The surface this binder covered was a mostly helical face of a DUF5659 domain-containing protein from Clostridium pasteurianum BC1, with exposed aromatic and aliphatic side chains bordered by arginines and lysines. The binder was an 85-residue minibinder with three helices.

Target: MDYVVTSERLKLYLFTLGFTYRQVPDRSGRQKYIWLFSKTDMLFDALTFFSQNKQRMIKIKKLQQNKHST

Starting binder: MSELEELVEEIVKQAISMFARLNRGRFVGPEQKKAFKKFLKAFLIALLDVLANDDDDDDDDDEFEKEFAKKFKKTAKKALEEILQ

Predicted complex (target, then binder):
């Protein structure tokens, strides 16, 4: 069963971590390709790690904005 | 400043640890350093891309993303030098 990735940047992140993918045309036509990864616990760990750090970056960005607003 | 630096140091350390866990025994010598570099670069680019899509109407956002990238690259270089020892 496949996990669909629509971001080339996220696909490359997963690929450099060692996950393999199949590149297929996007039948919706919104973009040229999508990338399919096998659903595994390790894949979801990598996705969770990415999402958690995105949220941490947003949080610190907001704190720095508050620091500079005075 | 110390909060951003602490965050970046923690992120880079955890990223390297995850990479090593997922790729145990797959790379040797200089190939290991190359693989770490490729991963850390891809990780940074993906994080910055998501931030750009989240809010793109504030010029001050360029300053934060620039500073984050600068500290990330510096921290990654230092960490990779320690792995080579």
């Amino acid at each position: 069963m496949d996990y669909v990735v629509t971001s080339e940047r996220l696909k490359l992140y997963l690929f450099t971590l060692g996950f393999t993918y199949r590149q297929v045309p996007d039948r919706s036509g919104r973009q040229k390709y999508i990338w399919l990864f096998s659903k595994t616990d390790m894949l979801f760990d990598a996705l969770t790690f990415f999402s958690q750090n995105k949220q941490r970056m947003i949080k610190i960005k907001k704190l720095q904005q508050n620091k500079h607003s005075t | 400043m110390s909060e951003l630096e602490e965050l970046v140091e923690e992120i880079v350390k955890q990223a390297i640890s995850m990479f090593a866990r997922l790729n145990r025994g797959r790379f040797v010598g200089p190939e290991q350093k190359k693989a770490f570099k490729k991963f850390l670069k891809a990780f940074l680019i993906a994080l910055l891309d998501v931030l750009a899509n989240d809010d793109d109407d504030d010029d001050d956002d360029d300053e934060f993303e620039k500073e984050f990238a600068k500290k990330f690259k510096k921290t990654a270089k230092k960490a990779l030098e320690e792995i080579l020892q």

All structures and outcomes here were computed, so they are predictions of binding and not measurements. Each variant was built on the best design so far, the reference, and compared with it. Target residues are labelled as such; all others are the binder's.

L7F/R21Q changed a helix 1 leucine lying against target R56, M57 and I60, and an arginine that grazed target D45. It was expected to make little difference. F7 kept the same neighbours and Q21 had no steady contact, suggesting that position 7 had room for a ring and R21 contributed little.

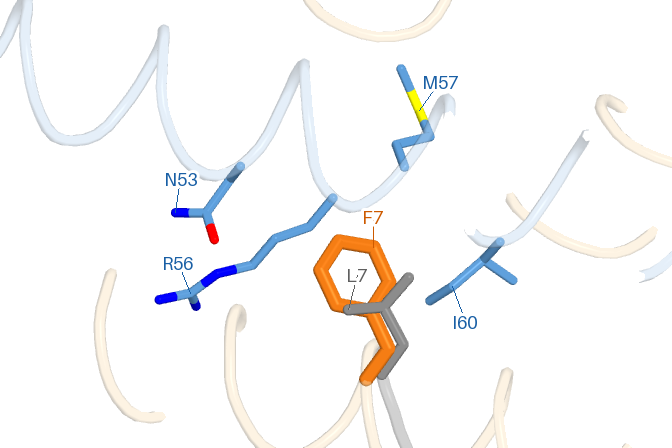
L7F beside target R56, M57 and I60, with the old side chain gray, the new one orange and target residues blue. The close-ups each come from a single predicted structure, whose polar contacts are dashed; the text follows the consensus of the predictions, so the two can differ.

In M18F/A46L, the methionine had rested on target L17 and F49, and the helix 2 alanine on target R9 and F50. Predicted binding stayed level. F18 additionally reached target D45 and A46, and L46 reached target L10 and Y13, while L22 lost target M42. The extra bulk fitted without evident benefit.

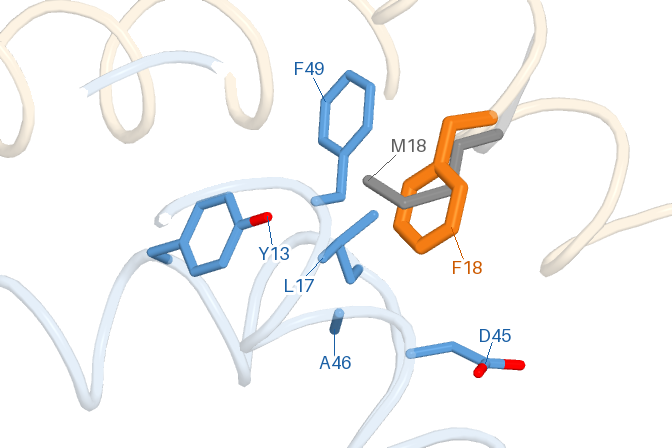
M18F with target L17, D45, A46 and F49.

Q14D/D54E replaced a glutamine that touched target F49 and hydrogen-bonded to target R56, plus a loop aspartate barely reaching target I58. This was expected neither to help nor to hurt. D14 made a salt bridge with target R56, perhaps just trading one polar interaction for another, and E54 had no steady partner.

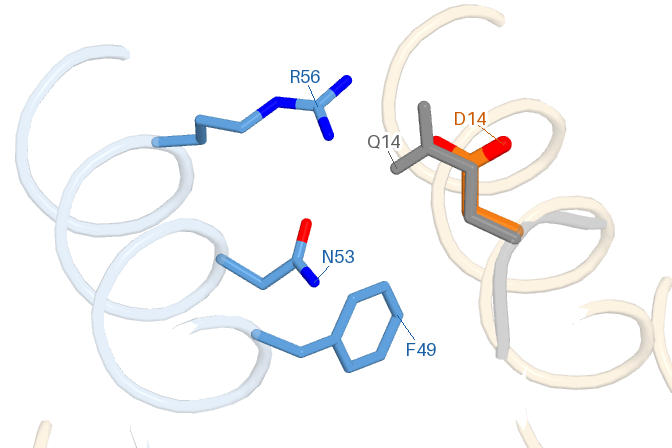
Q14D with target F49, N53 and R56.

E3D/I11W/A15G/E65S altered I11, which sat on target N53, A15, which sat on target F49, and two peripheral glutamates. The set was expected to hurt badly, and no reliable bound structure emerged. Tryptophan may have crowded the interface, and glycine may have loosened helix 1.

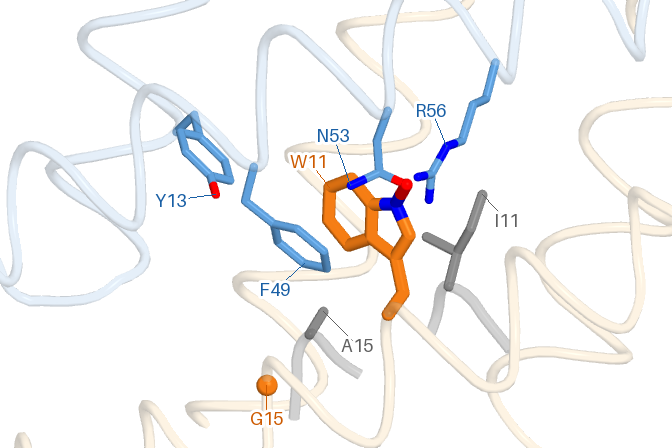
I11W and A15G near target F49, N53 and R56.

F43L/L47I/D49G/D54N centred on helix 2, where F43 met target Y13, F49 and F50, L47 met target F50, K54 and M57, and D49 met target R9. A large loss of binding was predicted. L43 no longer reached target F50, I47 kept only that residue, and G49 hardly touched target R9. Thinner packing on this hydrophobic patch was a plausible cause.

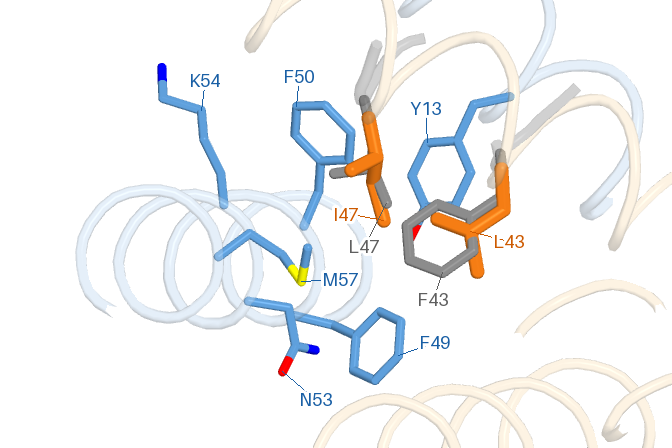
F43L and L47I with target Y13, F49, F50, K54 and M57.

E3T/A42G/L47V/D58S shortened L47 and removed the A42 methyl group from target L12; E3 and D58 had little or no contact. These mutations were expected to hurt severely. G42 lost its contact, V47 lost target K54, and both F19 and N23 came away from target L17. Smaller side chains with poorer helix propensity may have unseated the binder.

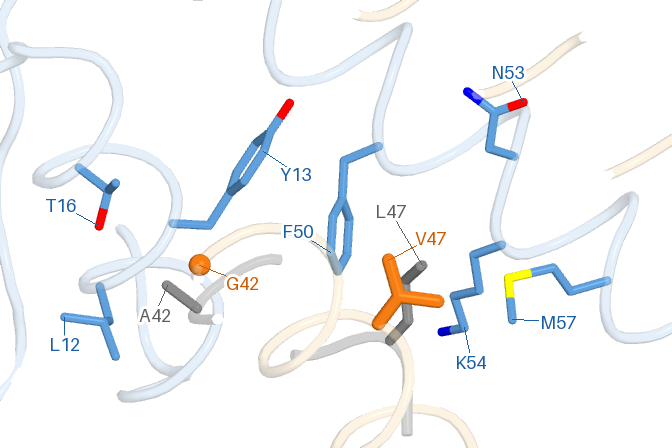
L47V and A42G with target L12, F50, K54 and M57.

L22E/F68W changed a leucine nestled against target L17, F19 and M42, and a helix 3 phenylalanine on target M57. The pair was expected to hurt. W68 added target K61 and a hydrogen bond to target Q64, but E22 lost target F19, and L47 slipped off target M57. Putting a carboxylate in a greasy patch was the likelier problem.

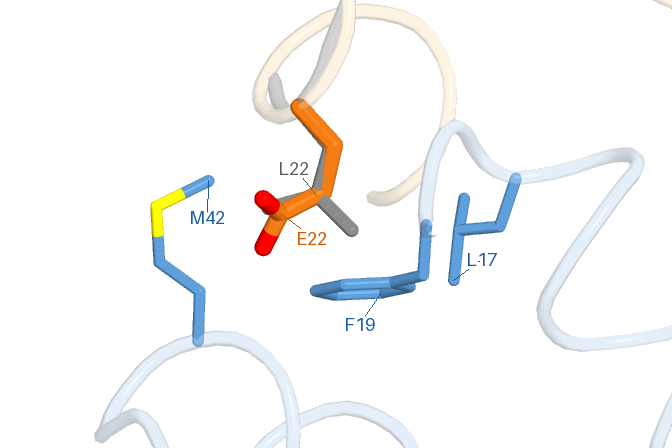
L22E with target L17, F19 and M42.

L4S/I11D/R26W/F39I replaced I11 on target N53, F39 on target Y13 and L17, and two residues at the fringe. Predicted binding fell sharply, with no trustworthy placement of the binder. A partly buried charge at 11 or the missing ring at 39 could have been responsible.

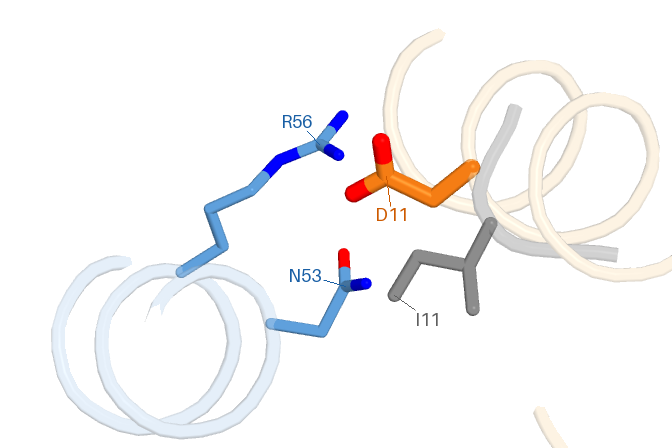
I11D near target N53 and R56, with the variant laid onto the earlier design's pose.

L22F/L47V revisited the leucines on the target's L17/F19/M42 and F50/K54/M57 patches. It was expected to hurt binding. F22 retained its partners, whereas V47 again fell short of target K54. That pointed toward the valine, although neither mutation was tested alone.

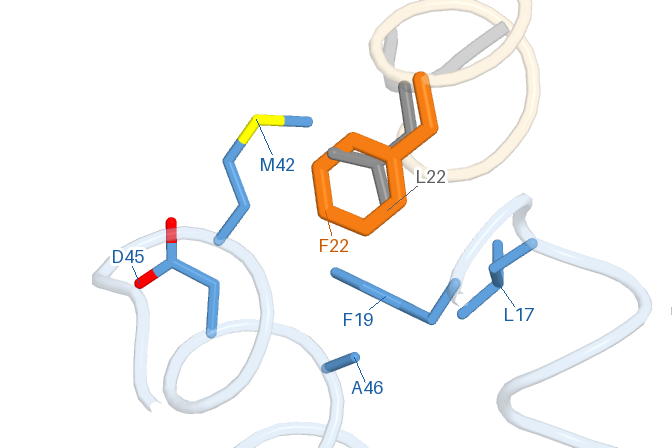
L22F with target L17, F19 and M42.

L4M/E10Y/F19L/N23H involved the marginal L4, the E10 salt bridge to target R56, the F19 contact with target L17, and the N23 hydrogen bond to that leucine's backbone. The combination was expected to hurt a great deal. H23 preserved the hydrogen bond, but Y10 and L19 only brushed the target. Losing charge pairing and aromatic packing together probably contributed.

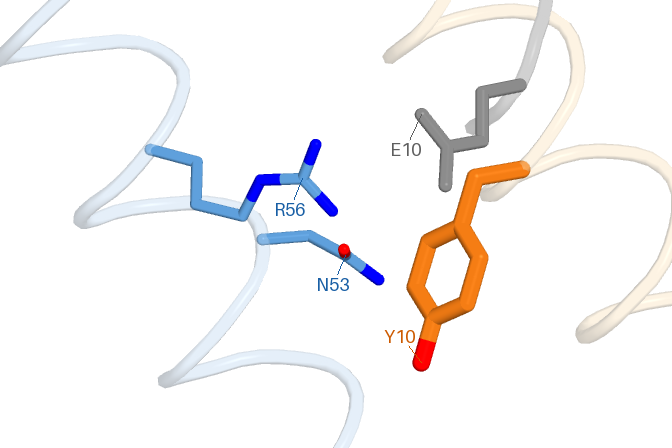
E10Y with target N53 and R56.

Q14D/M18F combined two earlier mutations, at the glutamine bonded to target R56 and the methionine on target L17 and F49. It was expected to help, and became the reference. D14 formed its salt bridge, F18 spread onto target D45 and A46, and F64 gained target M57. Each mutation had been in a neutral variant before, so small gains may have added up, or their earlier partners may have masked them.

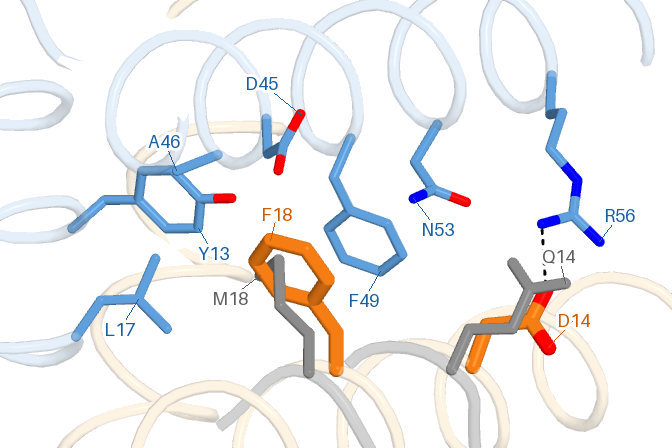
M18F and Q14D with target L17, D45, A46, F49 and R56.

On that background, I11V/N23Y/F39W/A42T changed the residues touching target N53, the target L17 backbone, target Y13 and L17, and target L12, respectively. It was expected to hurt heavily. W39 and T42 both gained target T16, and W39 also reached target F49, but Y23 lost the backbone hydrogen bond and D61 its salt bridge to target K61. The added contacts apparently could not compensate.

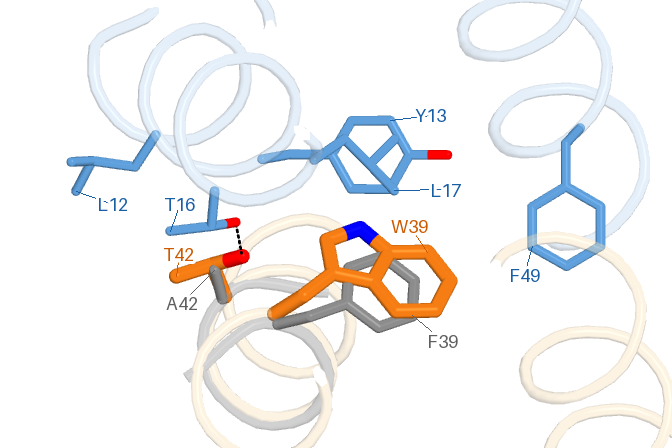
F39W and A42T with target L12, Y13, T16, L17 and F49.

E3Q/A15L/F43Y/L47K altered E3, now paired with target K67, A15 on target F49, and F43 and L47 around target F50. Much weaker binding was predicted. Y43 lost target F49 and N53, K47 lost target N53 and K54 while bonding to the target F50 backbone, and the D14 salt bridge broke. Polar groups probably suited this hydrophobic centre poorly.

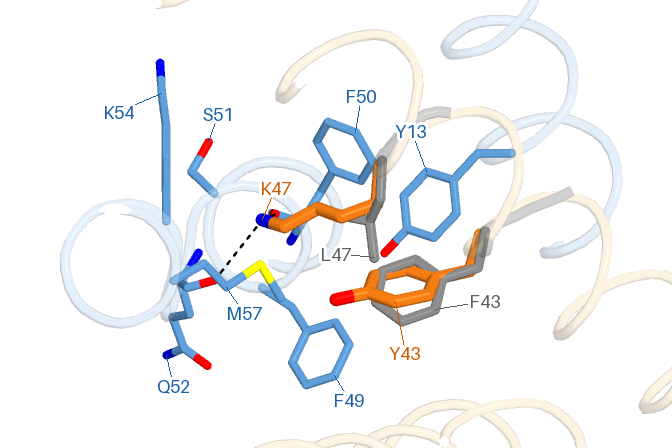
L47K and F43Y with target Y13, F49, F50, K54 and M57.

E3D/I11Y/F39W/D49N changed the partners of target K67, N53, Y13/L17 and R9, in that order. This was expected to do major harm, and the model found no convincing complex. As with tryptophan, a large ring at 11 may not have fitted, though the other mutations clouded that reading.

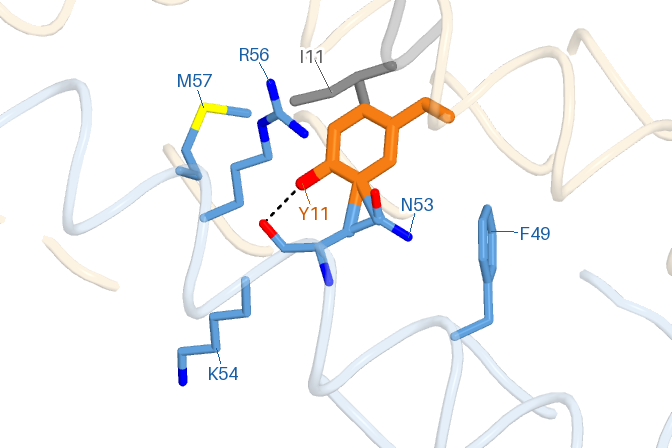
I11Y near target F49, N53, R56 and M57.

In helix 3, D61R/E65Y replaced the aspartate paired with target K61 and a glutamate without steady contacts. The prediction was essentially unchanged. R61 put a like charge beside that lysine, while Y65 packed against it and hydrogen-bonded to it. Either the effects cancelled or the salt bridge mattered little.

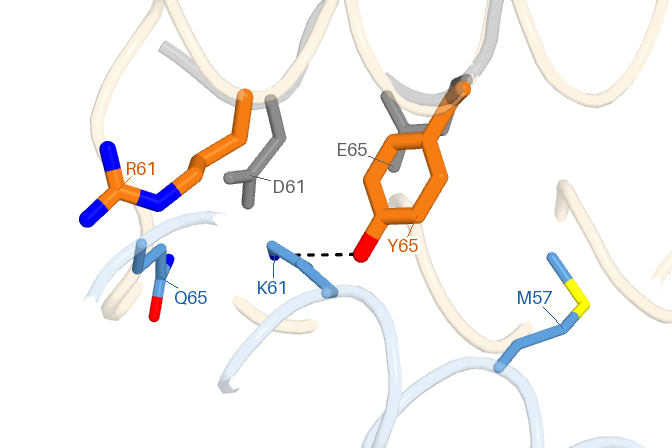
D61R and E65Y with target M57, K61 and Q65.

V50T/D55E/D61T/F68W changed V50 on target F50 and K54, a free loop aspartate, the D61 salt bridge, and F68 on target M57. The set was expected to help, and was carried forward as the reference. T50 and W68 kept the same partners, T61 simply leaned on target K61, and E55 stayed clear. These contacts did not explain the gain, and no single mutation could be credited.

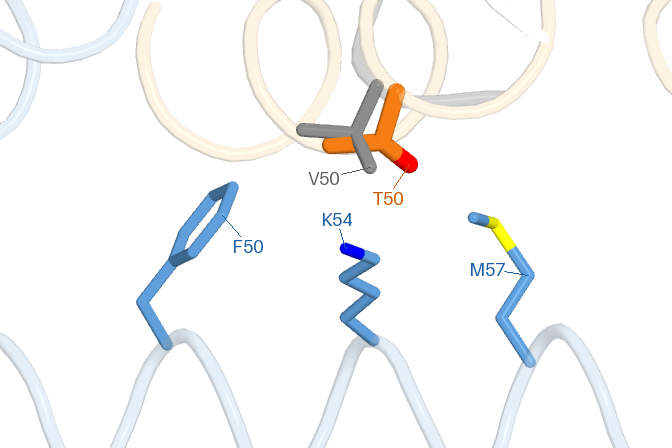
V50T with target F50, K54 and M57.

E3I/N23R/A46L/L47Q altered E3, barely on target I60, N23 at the target L17 backbone, A46 on target R9 and F50, and L47 on target F50, K54 and M57. It was expected to hurt substantially. R23 lost the hydrogen bond, and Q47 gave up target M57 while bonding to the target F50 backbone. Since A46L had been tolerated earlier, these two were the stronger suspects.

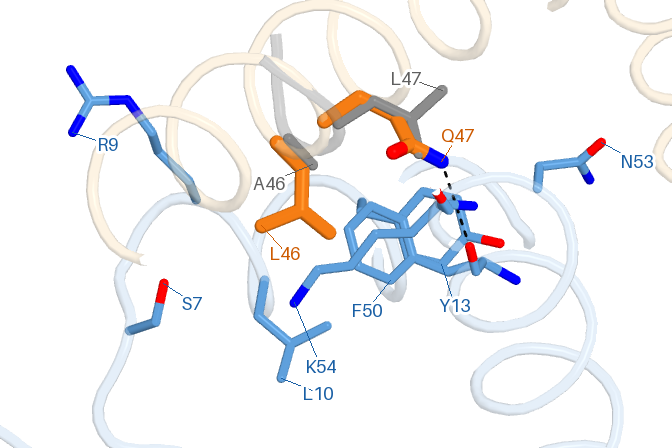
A46L and L47Q with target R9, L10, Y13, F50 and K54.

The best design overall carried Q14D/M18F/V50T/D55E/D61T/F68W, with a confidently modelled interface and better predicted binding than the start.

Final binder: MSELEELVEEIVKDAISFFARLNRGRFVGPEQKKAFKKFLKAFLIALLDTLANDEDDDDDTDEFEKEWAKKFKKTAKKALEEILQ

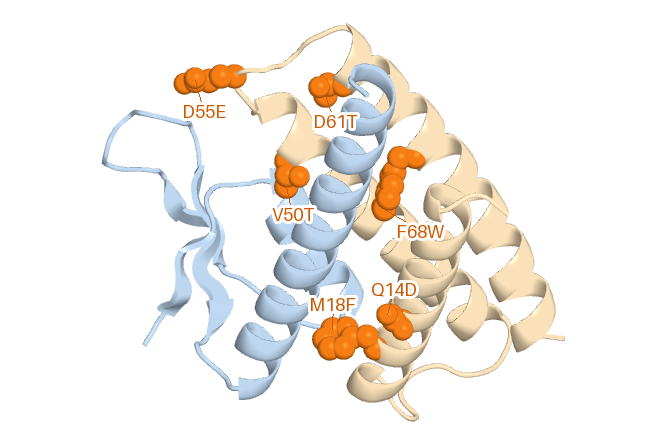
The final complex, with the target pale blue, the binder pale orange and the side chains that differ from the start as orange spheres.

The predictions favored hydrophobic coverage of target Y13, L17, F49, F50 and M57. That meant phenylalanines at binder positions 18, 19, 39 and 43, leucines at 22 and 47, and aromatics at 64 and 68. I11 and the alanines at 15 and 42 were best left alone. Around this core, they favored acidic residues at 10 and 14 for target R56 and at 49 for target R9, and a hydrogen-bond donor such as N23 for the target L17 backbone. Positions 7, 46 and 61 were more forgiving.

The changes to avoid were glycine in the contact helices, polar groups on the hydrophobic patches, and replacements for I11 or L47. Every variant altering either residue was expected to hurt, although always in company with other mutations.